The starting design was a 91-residue minibinder against the Streptococcus UPF0223 protein SAG0995.

Target: MISSNYSYPLDPSWNTEDITKVLRFLNQVEHAYENSIKVDDLLDSYKEFKKVVKSKAQEKQIDREFQRTSGYSTYQAVKAAQQQAKGFISLGR

Starting design: SSPKQIKEALEAMIDIVAKALENGDTDKEKIKKQLEEQIRKKGVPPELTIFLDPKTGKLSLGRRASFFMSLSKENQELYIKLIKLIQKLNQ

Computed backbone of the complex, before any changes:
Amino acid sequence: MISSNYSYPLDPSWNTEDITKVLRFLNQVEHAYENSIKVDDLLDSYKEFKKVVKSKAQEKQIDREFQRTSGYSTYQAVKAAQQQAKGFISLGR
Amino acid sequence: SSPKQIKEALEAMIDIVAKALENGDTDKEKIKKQLEEQIRKKGVPPELTIFLDPKTGKLSLGRRASFFMSLSKENQELYIKLIKLIQKLNQ
């Protein structure tokens, strides 16, 4: 069972566009675990996420918090998408 | 919940936080209860949860990213506005 509610620290400097990019990426990770997702869609959303979250430390913090509350790893989702390169991934099995 | 119900809840919550900021009200427990009452009153789903971190005393919205992405564009803007106001309240 996946938690229906979680929170994570949002950087006060993020504007509306920034927050949307972060949440769009997290939504794609949710889809990778709960259903399936096109590799290209996940990687495109990750690219936009990285324009906002440039620091490795901040990315790891978001991944840890997201994984702690949702059970999903952004790192593993991106890694799987990069390794497959094309098509769809599904991590929930 | 309908887009209209979500909009009304978000607008009411924005008003609560904005007034708290204007008045310099720092009582986070009181504000949390006021926000929760609007969520309950408007019949909005539990995905719109208010969390008060006991360690930091900071308020936040607890919800799934899929919930945010399911909102109309108008409600996404209201949701972000509420987040930014809560961030100011936490400063």
């Amino acid at each position: 069972m996946i938690s229906s509610n979680y929170s994570y620290p949002l950087d006060p400097s993020w504007n509306t566009e920034d927050i949307t990019k972060v949440l769009r990426f997290l939504n794609q990770v949710e889809h990778a675990y709960e259903n399936s997702i096109k590799v290209d869609d996940l990687l495109d959303s990750y690219k936009e996420f990285k324009k906002v979250v440039k620091s490795k430390a901040q990315e790891k913090q978001i991944d840890r918090e997201f994984q702690r509350t949702s059970g999903y790893s952004t790192y593993q989702a991106v890694k799987a998408a990069q390794q497959q390169a094309k098509g769809f991934i599904s991590l929930g099995r | 919940s309908s887009p209209k119900q979500i909009k009304e809840a978000l607008e009411a919550m924005i008003d609560i936080v904005a007034k708290a900021l204007e008045n310099g009200d720092t009582d986070k427990e009181k504000i949390k209860k006021q926000l929760e009452e609007q969520i309950r009153k408007k019949g909005v789903p539990p995905e719109l949860t208010i969390f008060l971190d006991p360690k930091t005393g900071k308020l936040s919205l607890g919800r799934r990213a899929s919930f945010f992405m399911s909102l109309s564009k108008e409600n996404q803007e209201l949701y972000i506005k509420l987040i930014k106001l809560i961030q100011k309240l936490n400063q």

The binder's Arg63 and Arg64 lay against the target's N-terminal loop, with Arg64 also reaching target Glu34. Binder helix 3 rested on the helical surface from target Thr20 to Glu30, and helix 4 covered target Leu10 to Ile19. Every structure and binding effect described here was predicted by computation, not measured. Each round mutated the reference, meaning the best binder so far.

## Round 1: positions 63, 64 and 68

The mutations were arginine 63 to leucine, arginine 64 to tyrosine and phenylalanine 68 to proline. The originals' target partners included Tyr6, Glu34 and Leu23, respectively. The variant was predicted to bind worse and could not be placed reliably. A lost salt bridge or a proline in helix 3 could be responsible.

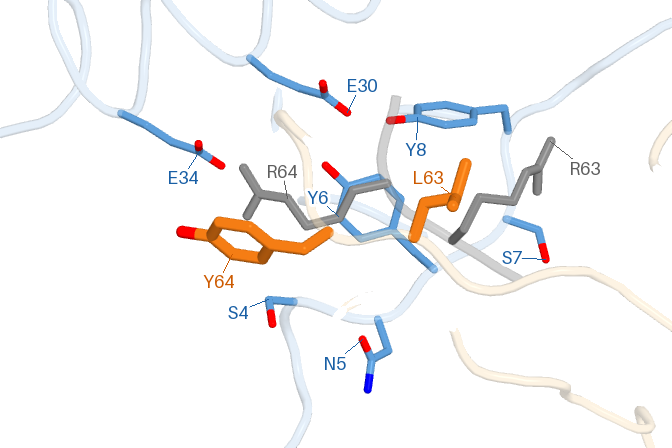
Arginine 63 to leucine and arginine 64 to tyrosine near target Tyr6 and Glu34, with old side chains gray, new ones orange and target residues blue. Each close-up shows one of several predicted models, with close polar atoms joined by dashes; only those that persist from model to model count as bonds in the text.

## Round 2: position 65

Mutating alanine 65 to methionine enlarged a residue nestled against target Leu26 and Asn27. This was predicted to be deleterious. No dependable pose emerged; the site may be too tight for a long side chain.

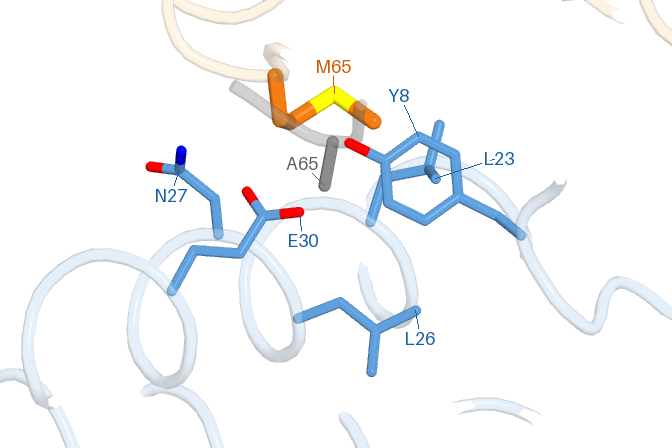
Alanine 65 to methionine beside target Leu26, Asn27 and Glu30.

## Round 3: position 19

Changing lysine 19 to threonine altered a helix 1 residue with no lasting target contact. The predicted effect was neutral, and the reference stayed. Threonine made no lasting contact either, which probably explains the result.

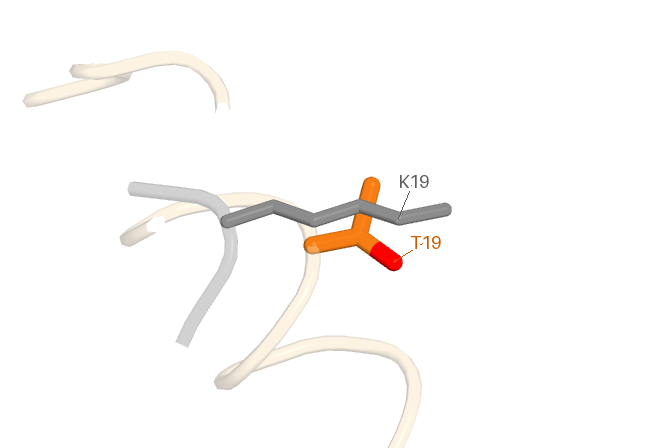
Lysine 19 to threonine, with no target residue nearby.

## Round 4: position 63

The mutation was arginine 63 to phenylalanine. Arginine had touched target Tyr8 and paired backbones with target Tyr6. The variant was predicted to bind far better and became the reference.

Phe63 kept both contacts and added target Leu23, suggesting that an aromatic ring suits this hydrophobic patch better than a charged chain. Binder residues 60 to 62 also gained hydrogen bonds to target Ser7 and Asn5, although some packing was lost elsewhere.

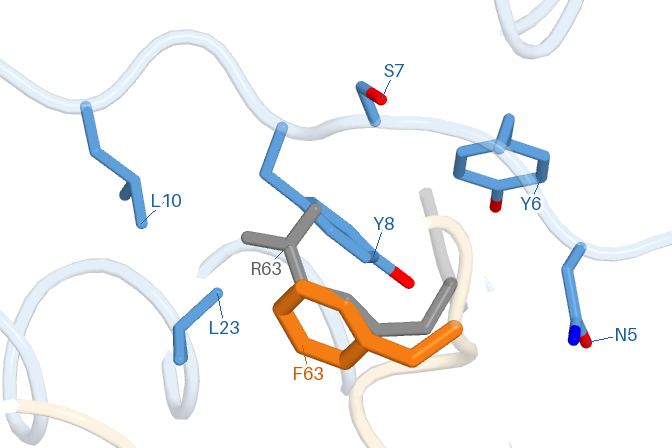
Arginine 63 to phenylalanine among target Tyr6, Tyr8 and Leu23.

## Round 5: position 87

Changing glutamine 87 to methionine replaced a residue that hydrogen-bonded to the target's Leu10 backbone and touched its Pro12. This was predicted to be neutral and was not kept. Methionine lay against both, perhaps making up for the lost bond.

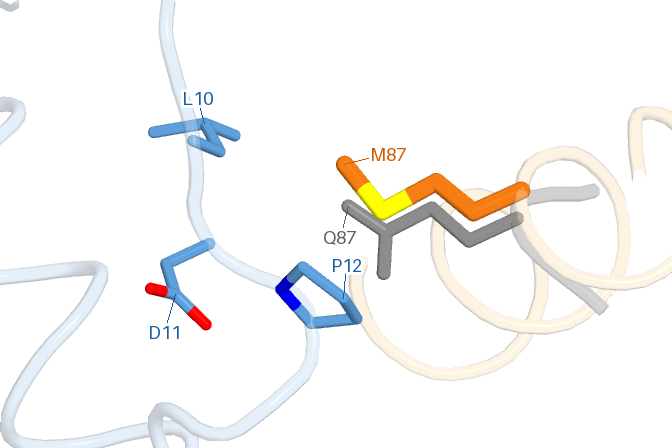
Glutamine 87 to methionine beside target Leu10 and Pro12.

## Round 6: positions 64, 68 and 87

This round combined arginine 64 to aspartate, phenylalanine 68 to valine and glutamine 87 to methionine. Arg64 now bridged target Glu30 and Glu34, while Phe68 and Gln87 met target Leu23 and Pro12. Binding was far less likely, by the model. The pose was uncertain, plausibly because the glutamates repelled aspartate.

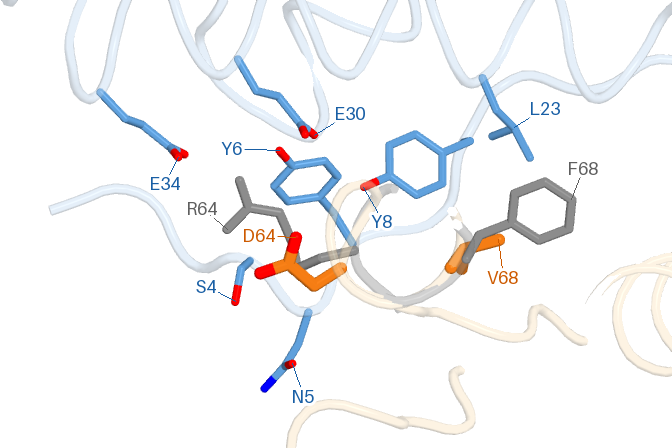
Arginine 64 to aspartate and phenylalanine 68 to valine near target Leu23, Glu30 and Glu34.

## Round 7: positions 61, 64 and 65

The mutations were leucine 61 to tyrosine, arginine 64 to aspartate and alanine 65 to glutamate. The originals contacted the target's Ser7, glutamate pair and Asn27, respectively. Predicted binding was far worse, with no trustworthy placement. Two added acids probably suited this acidic surface poorly.

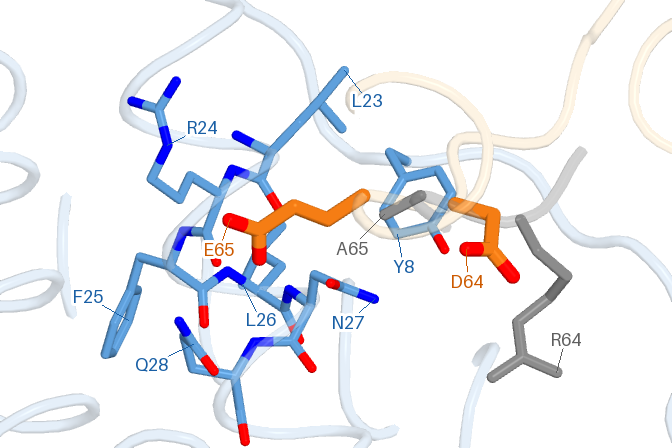
Arginine 64 to aspartate and alanine 65 to glutamate, overlaid on the reference pose near target Tyr8 and Asn27.

## Round 8: positions 60, 64 and 87

Next came serine 60 to glutamine, arginine 64 to glutamate and glutamine 87 to tryptophan, at contacts with the target's Ser7, glutamate pair and Leu10. The set was predicted to be strongly deleterious. Gln60 kept its hydrogen bond and Trp87 covered target Leu10 to Pro12, but Glu64 made no salt bridges, again suggesting a charge mismatch.

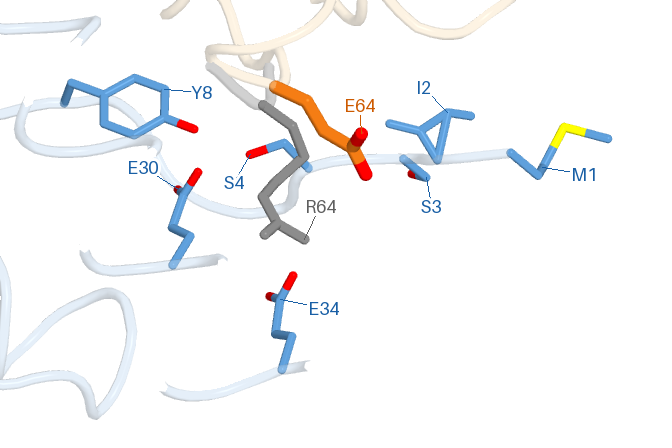
Arginine 64 to glutamate near target Ser3, Glu30 and Glu34.

## Round 9: positions 46, 60 and 61

The mutations were proline 46 to asparagine, serine 60 to glutamate and leucine 61 to asparagine. Pro46 had hydrogen-bonded through its backbone to target Asn5, and the others bonded to target Ser7. The variant was more likely to bind, by the model, and became the reference.

Asn46 kept the backbone bond, Glu60 both bonded to and packed against target Ser7, and Asn61 only grazed the loop. Glutamate's longer reach may have helped, but no mutation was isolated.

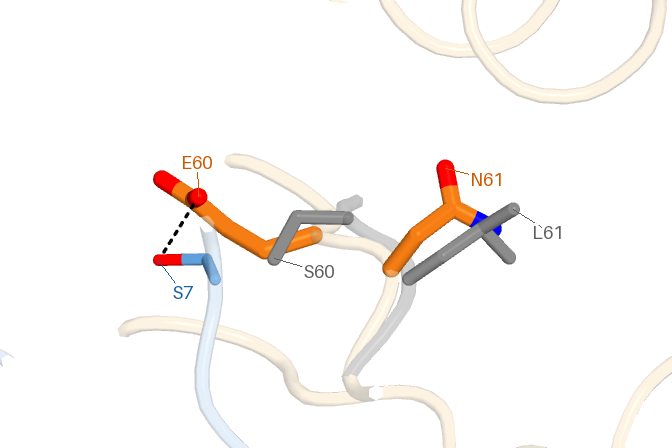
Serine 60 to glutamate and leucine 61 to asparagine beside target Ser7.

## Round 10: positions 49, 51 and 66

This round took threonine 49 to tyrosine, phenylalanine 51 to leucine and serine 66 to glutamine. The first two had engaged target Asn5, and Ser66 brushed target Asn27. The variant was predicted to bind far worse. Tyr49 and Leu51 both touched target Tyr6, but Phe63 lost its backbone bond there, suggesting a displaced target loop.

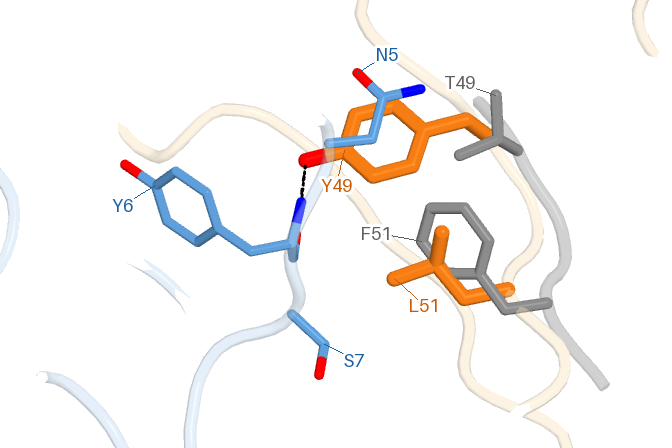
Threonine 49 to tyrosine and phenylalanine 51 to leucine along target Asn5 to Ser7.

## Round 11: positions 46, 47 and 68

The mutations were asparagine 46 to threonine and glutamate 47 to glutamine, both beside target Asn5, and phenylalanine 68 to isoleucine, on target Thr20 and Leu23. Binding became far less likely, by the model. Thr46 and Gln47 disengaged, Ile68 kept only target Leu23, and Phe63 lost its contacts. The Phe68 ring may have supported Phe63.

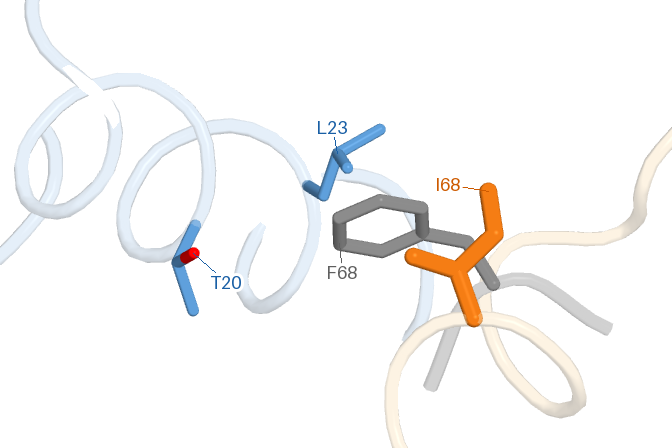
Phenylalanine 68 to isoleucine beside target Thr20 and Leu23.

## Round 12: positions 60, 63 and 87

Changing glutamate 60 to asparagine, phenylalanine 63 to valine and glutamine 87 to threonine involved contacts with target Ser7, Leu23 and Leu10, respectively. The predicted effect was strongly deleterious. Asn60 preserved its contacts, Thr87 kept only target Pro12, and Val63 merely skimmed target Tyr8. Valine was probably too short for the patch.

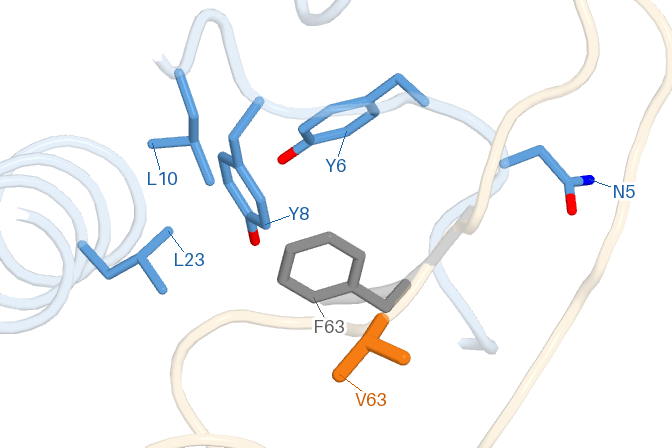
Phenylalanine 63 to valine near target Tyr8 and Leu23.

## Round 13: positions 51, 60 and 77

The mutations were phenylalanine 51 to proline, glutamate 60 to serine and glutamate 77 to lysine, at contacts with target Tyr6, Ser7 and Thr16. Predicted binding was far worse. Pro51 and Lys77 held no stable contacts, Ser60 scarcely reached the target, and several bonds to its loop disappeared. Proline may have distorted strand 1.

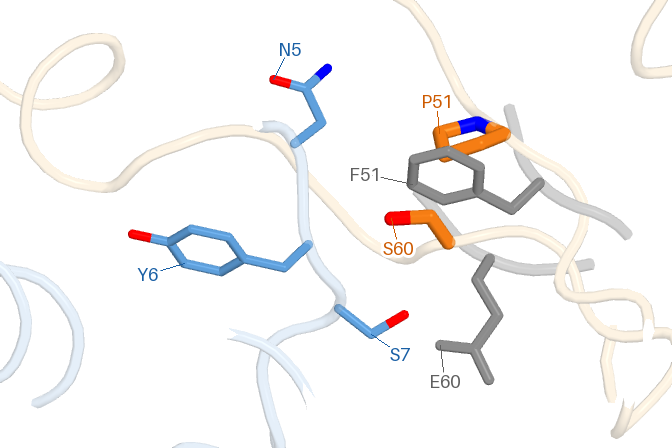
Phenylalanine 51 to proline and glutamate 60 to serine along target Asn5 to Ser7.

## Round 14: position 76

Mutating glutamine 76 to asparagine shortened a helix 4 residue without persistent target contact. The variant was far less likely to bind, by the model. Asn76 made none either, yet bonds to target Asn5 and the Phe63 backbone pairing vanished. Local contacts do not explain this.

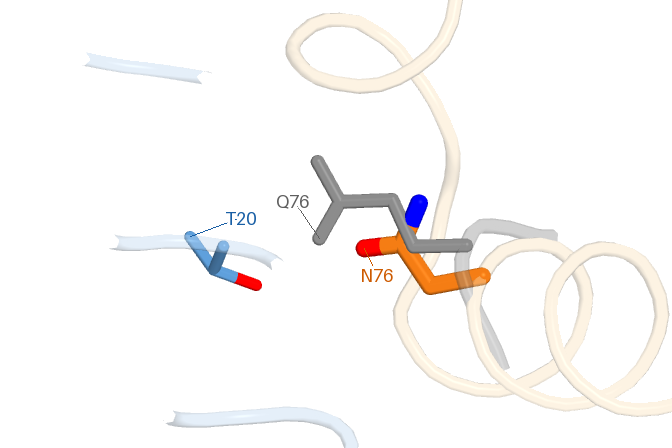
Glutamine 76 to asparagine near target Thr20.

## Round 15: positions 47, 51 and 63

This round combined glutamate 47 to serine, phenylalanine 51 to tyrosine and phenylalanine 63 to leucine. All three had bordered the target loop, with Phe63 also reaching target Leu23. The set was predicted to be strongly deleterious. Ser47 gained a backbone bond to target Asn5, but Tyr51 disengaged and Leu63 missed target Leu23. Lost packing probably outweighed the gain.

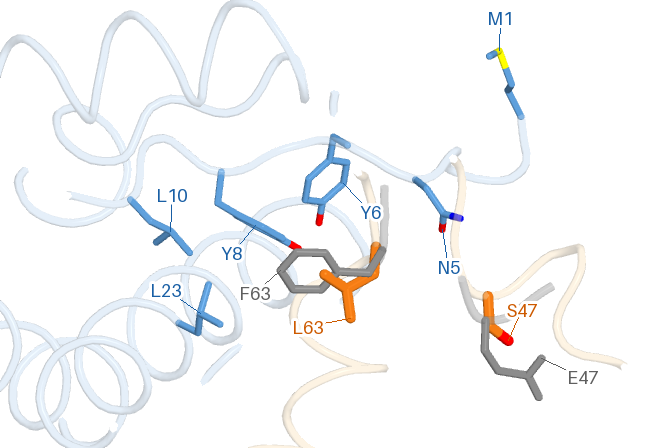
Glutamate 47 to serine and phenylalanine 63 to leucine near target Asn5, Tyr8 and Leu23.

## Round 16: positions 61, 84 and 87

The mutations were asparagine 61 to leucine, lysine 84 to leucine and glutamine 87 to phenylalanine. Asn61 had grazed target Ser7, while the others bonded to the target backbone at Trp14 and Leu10. The variant was predicted to bind worse. Phe87 lay across target Leu10 to Pro12, perhaps too little compensation for losing both bonds.

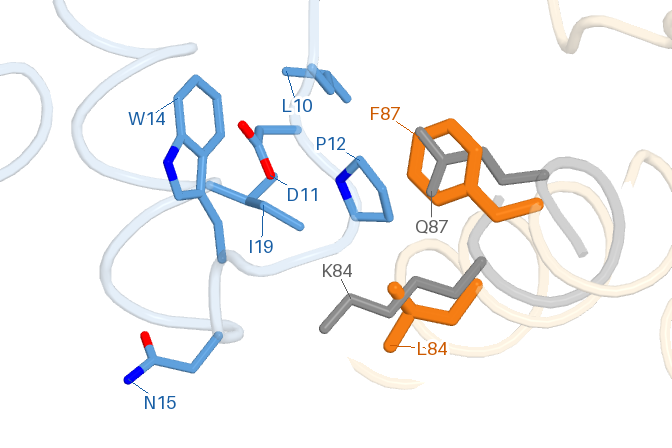
Lysine 84 to leucine and glutamine 87 to phenylalanine near target Leu10, Pro12 and Trp14.

## Round 17: positions 46, 60 and 61

Next came asparagine 46 to leucine, glutamate 60 to histidine and asparagine 61 to valine, at contacts along target Asn5 to Ser7. Binding was less likely, by the model. Leu46 and Val61 matched the earlier contacts, while His60 touched target Ser7 without a hydrogen bond, a possible cause.

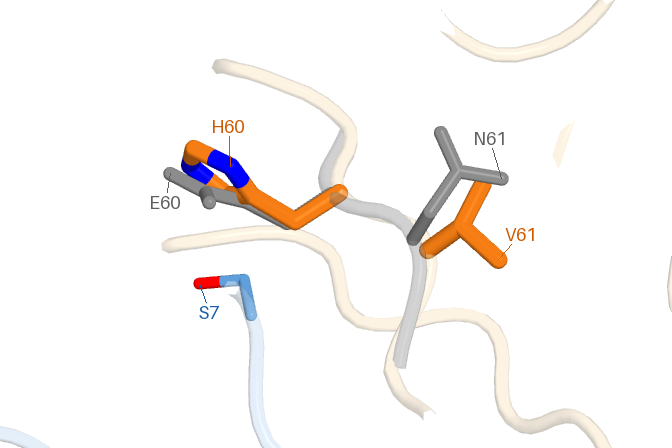
Glutamate 60 to histidine and asparagine 61 to valine beside target Ser7.

## Round 18: position 64

Changing arginine 64 to valine replaced the partner of target Ser3, Tyr6, Glu30 and Glu34. Predicted binding was far worse. Valine touched only target Ser4, suggesting that arginine's reach and positive charge mattered in their own right.

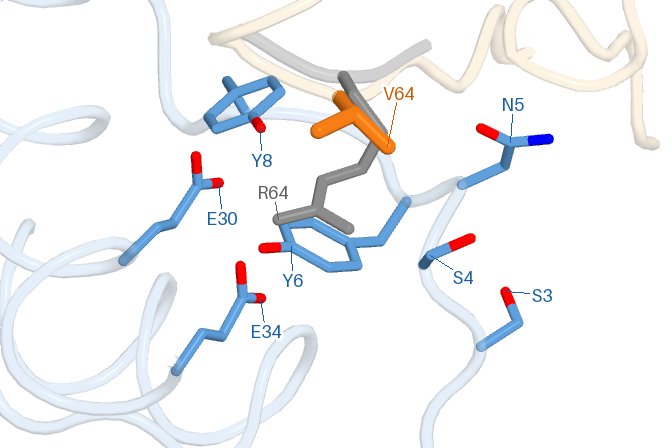
Arginine 64 to valine near target Ser4, Glu30 and Glu34.

## The best design and what the predictions favor

The round 9 design finished best and was predicted to bind far better than the start. It carried arginine 63 to phenylalanine, proline 46 to asparagine, serine 60 to glutamate and leucine 61 to asparagine, and its interface was modelled with confidence.

Final design: SSPKQIKEALEAMIDIVAKALENGDTDKEKIKKQLEEQIRKKGVPNELTIFLDPKTGKLENGFRASFFMSLSKENQELYIKLIKLIQKLNQ

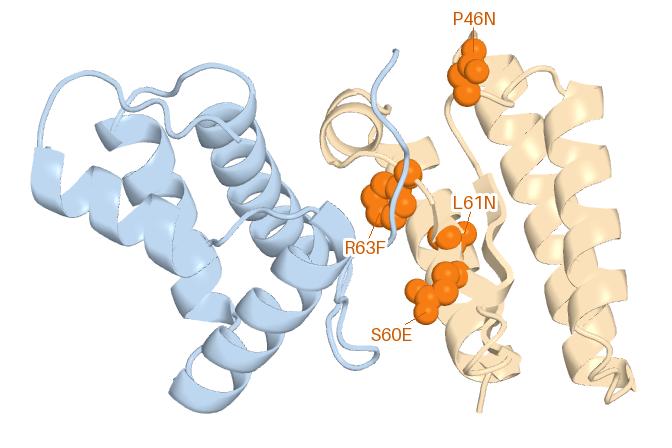
The final complex, with the target pale blue, the binder pale orange and the mutated side chains as orange spheres.

The predictions favor phenylalanine at binder position 63, spanning target Tyr8 and Leu23, and arginine at 64, facing target Glu30 and Glu34. They also prefer a small alanine to methionine at 65, and glutamine to asparagine at 76. Single mutations support these choices and show that 87 tolerates methionine.

Combined mutations, which are weaker evidence, favor phenylalanines at 51 and 68 for packing, hydrogen-bonding side chains at 49 and 60 for target Asn5 and Ser7, and lysine at 84 for the target backbone. The predictions argue against acids at 64, smaller aliphatic residues at 63, prolines in strand 1 or helix 3, and changes that loosen the backbone pairing with target Tyr6.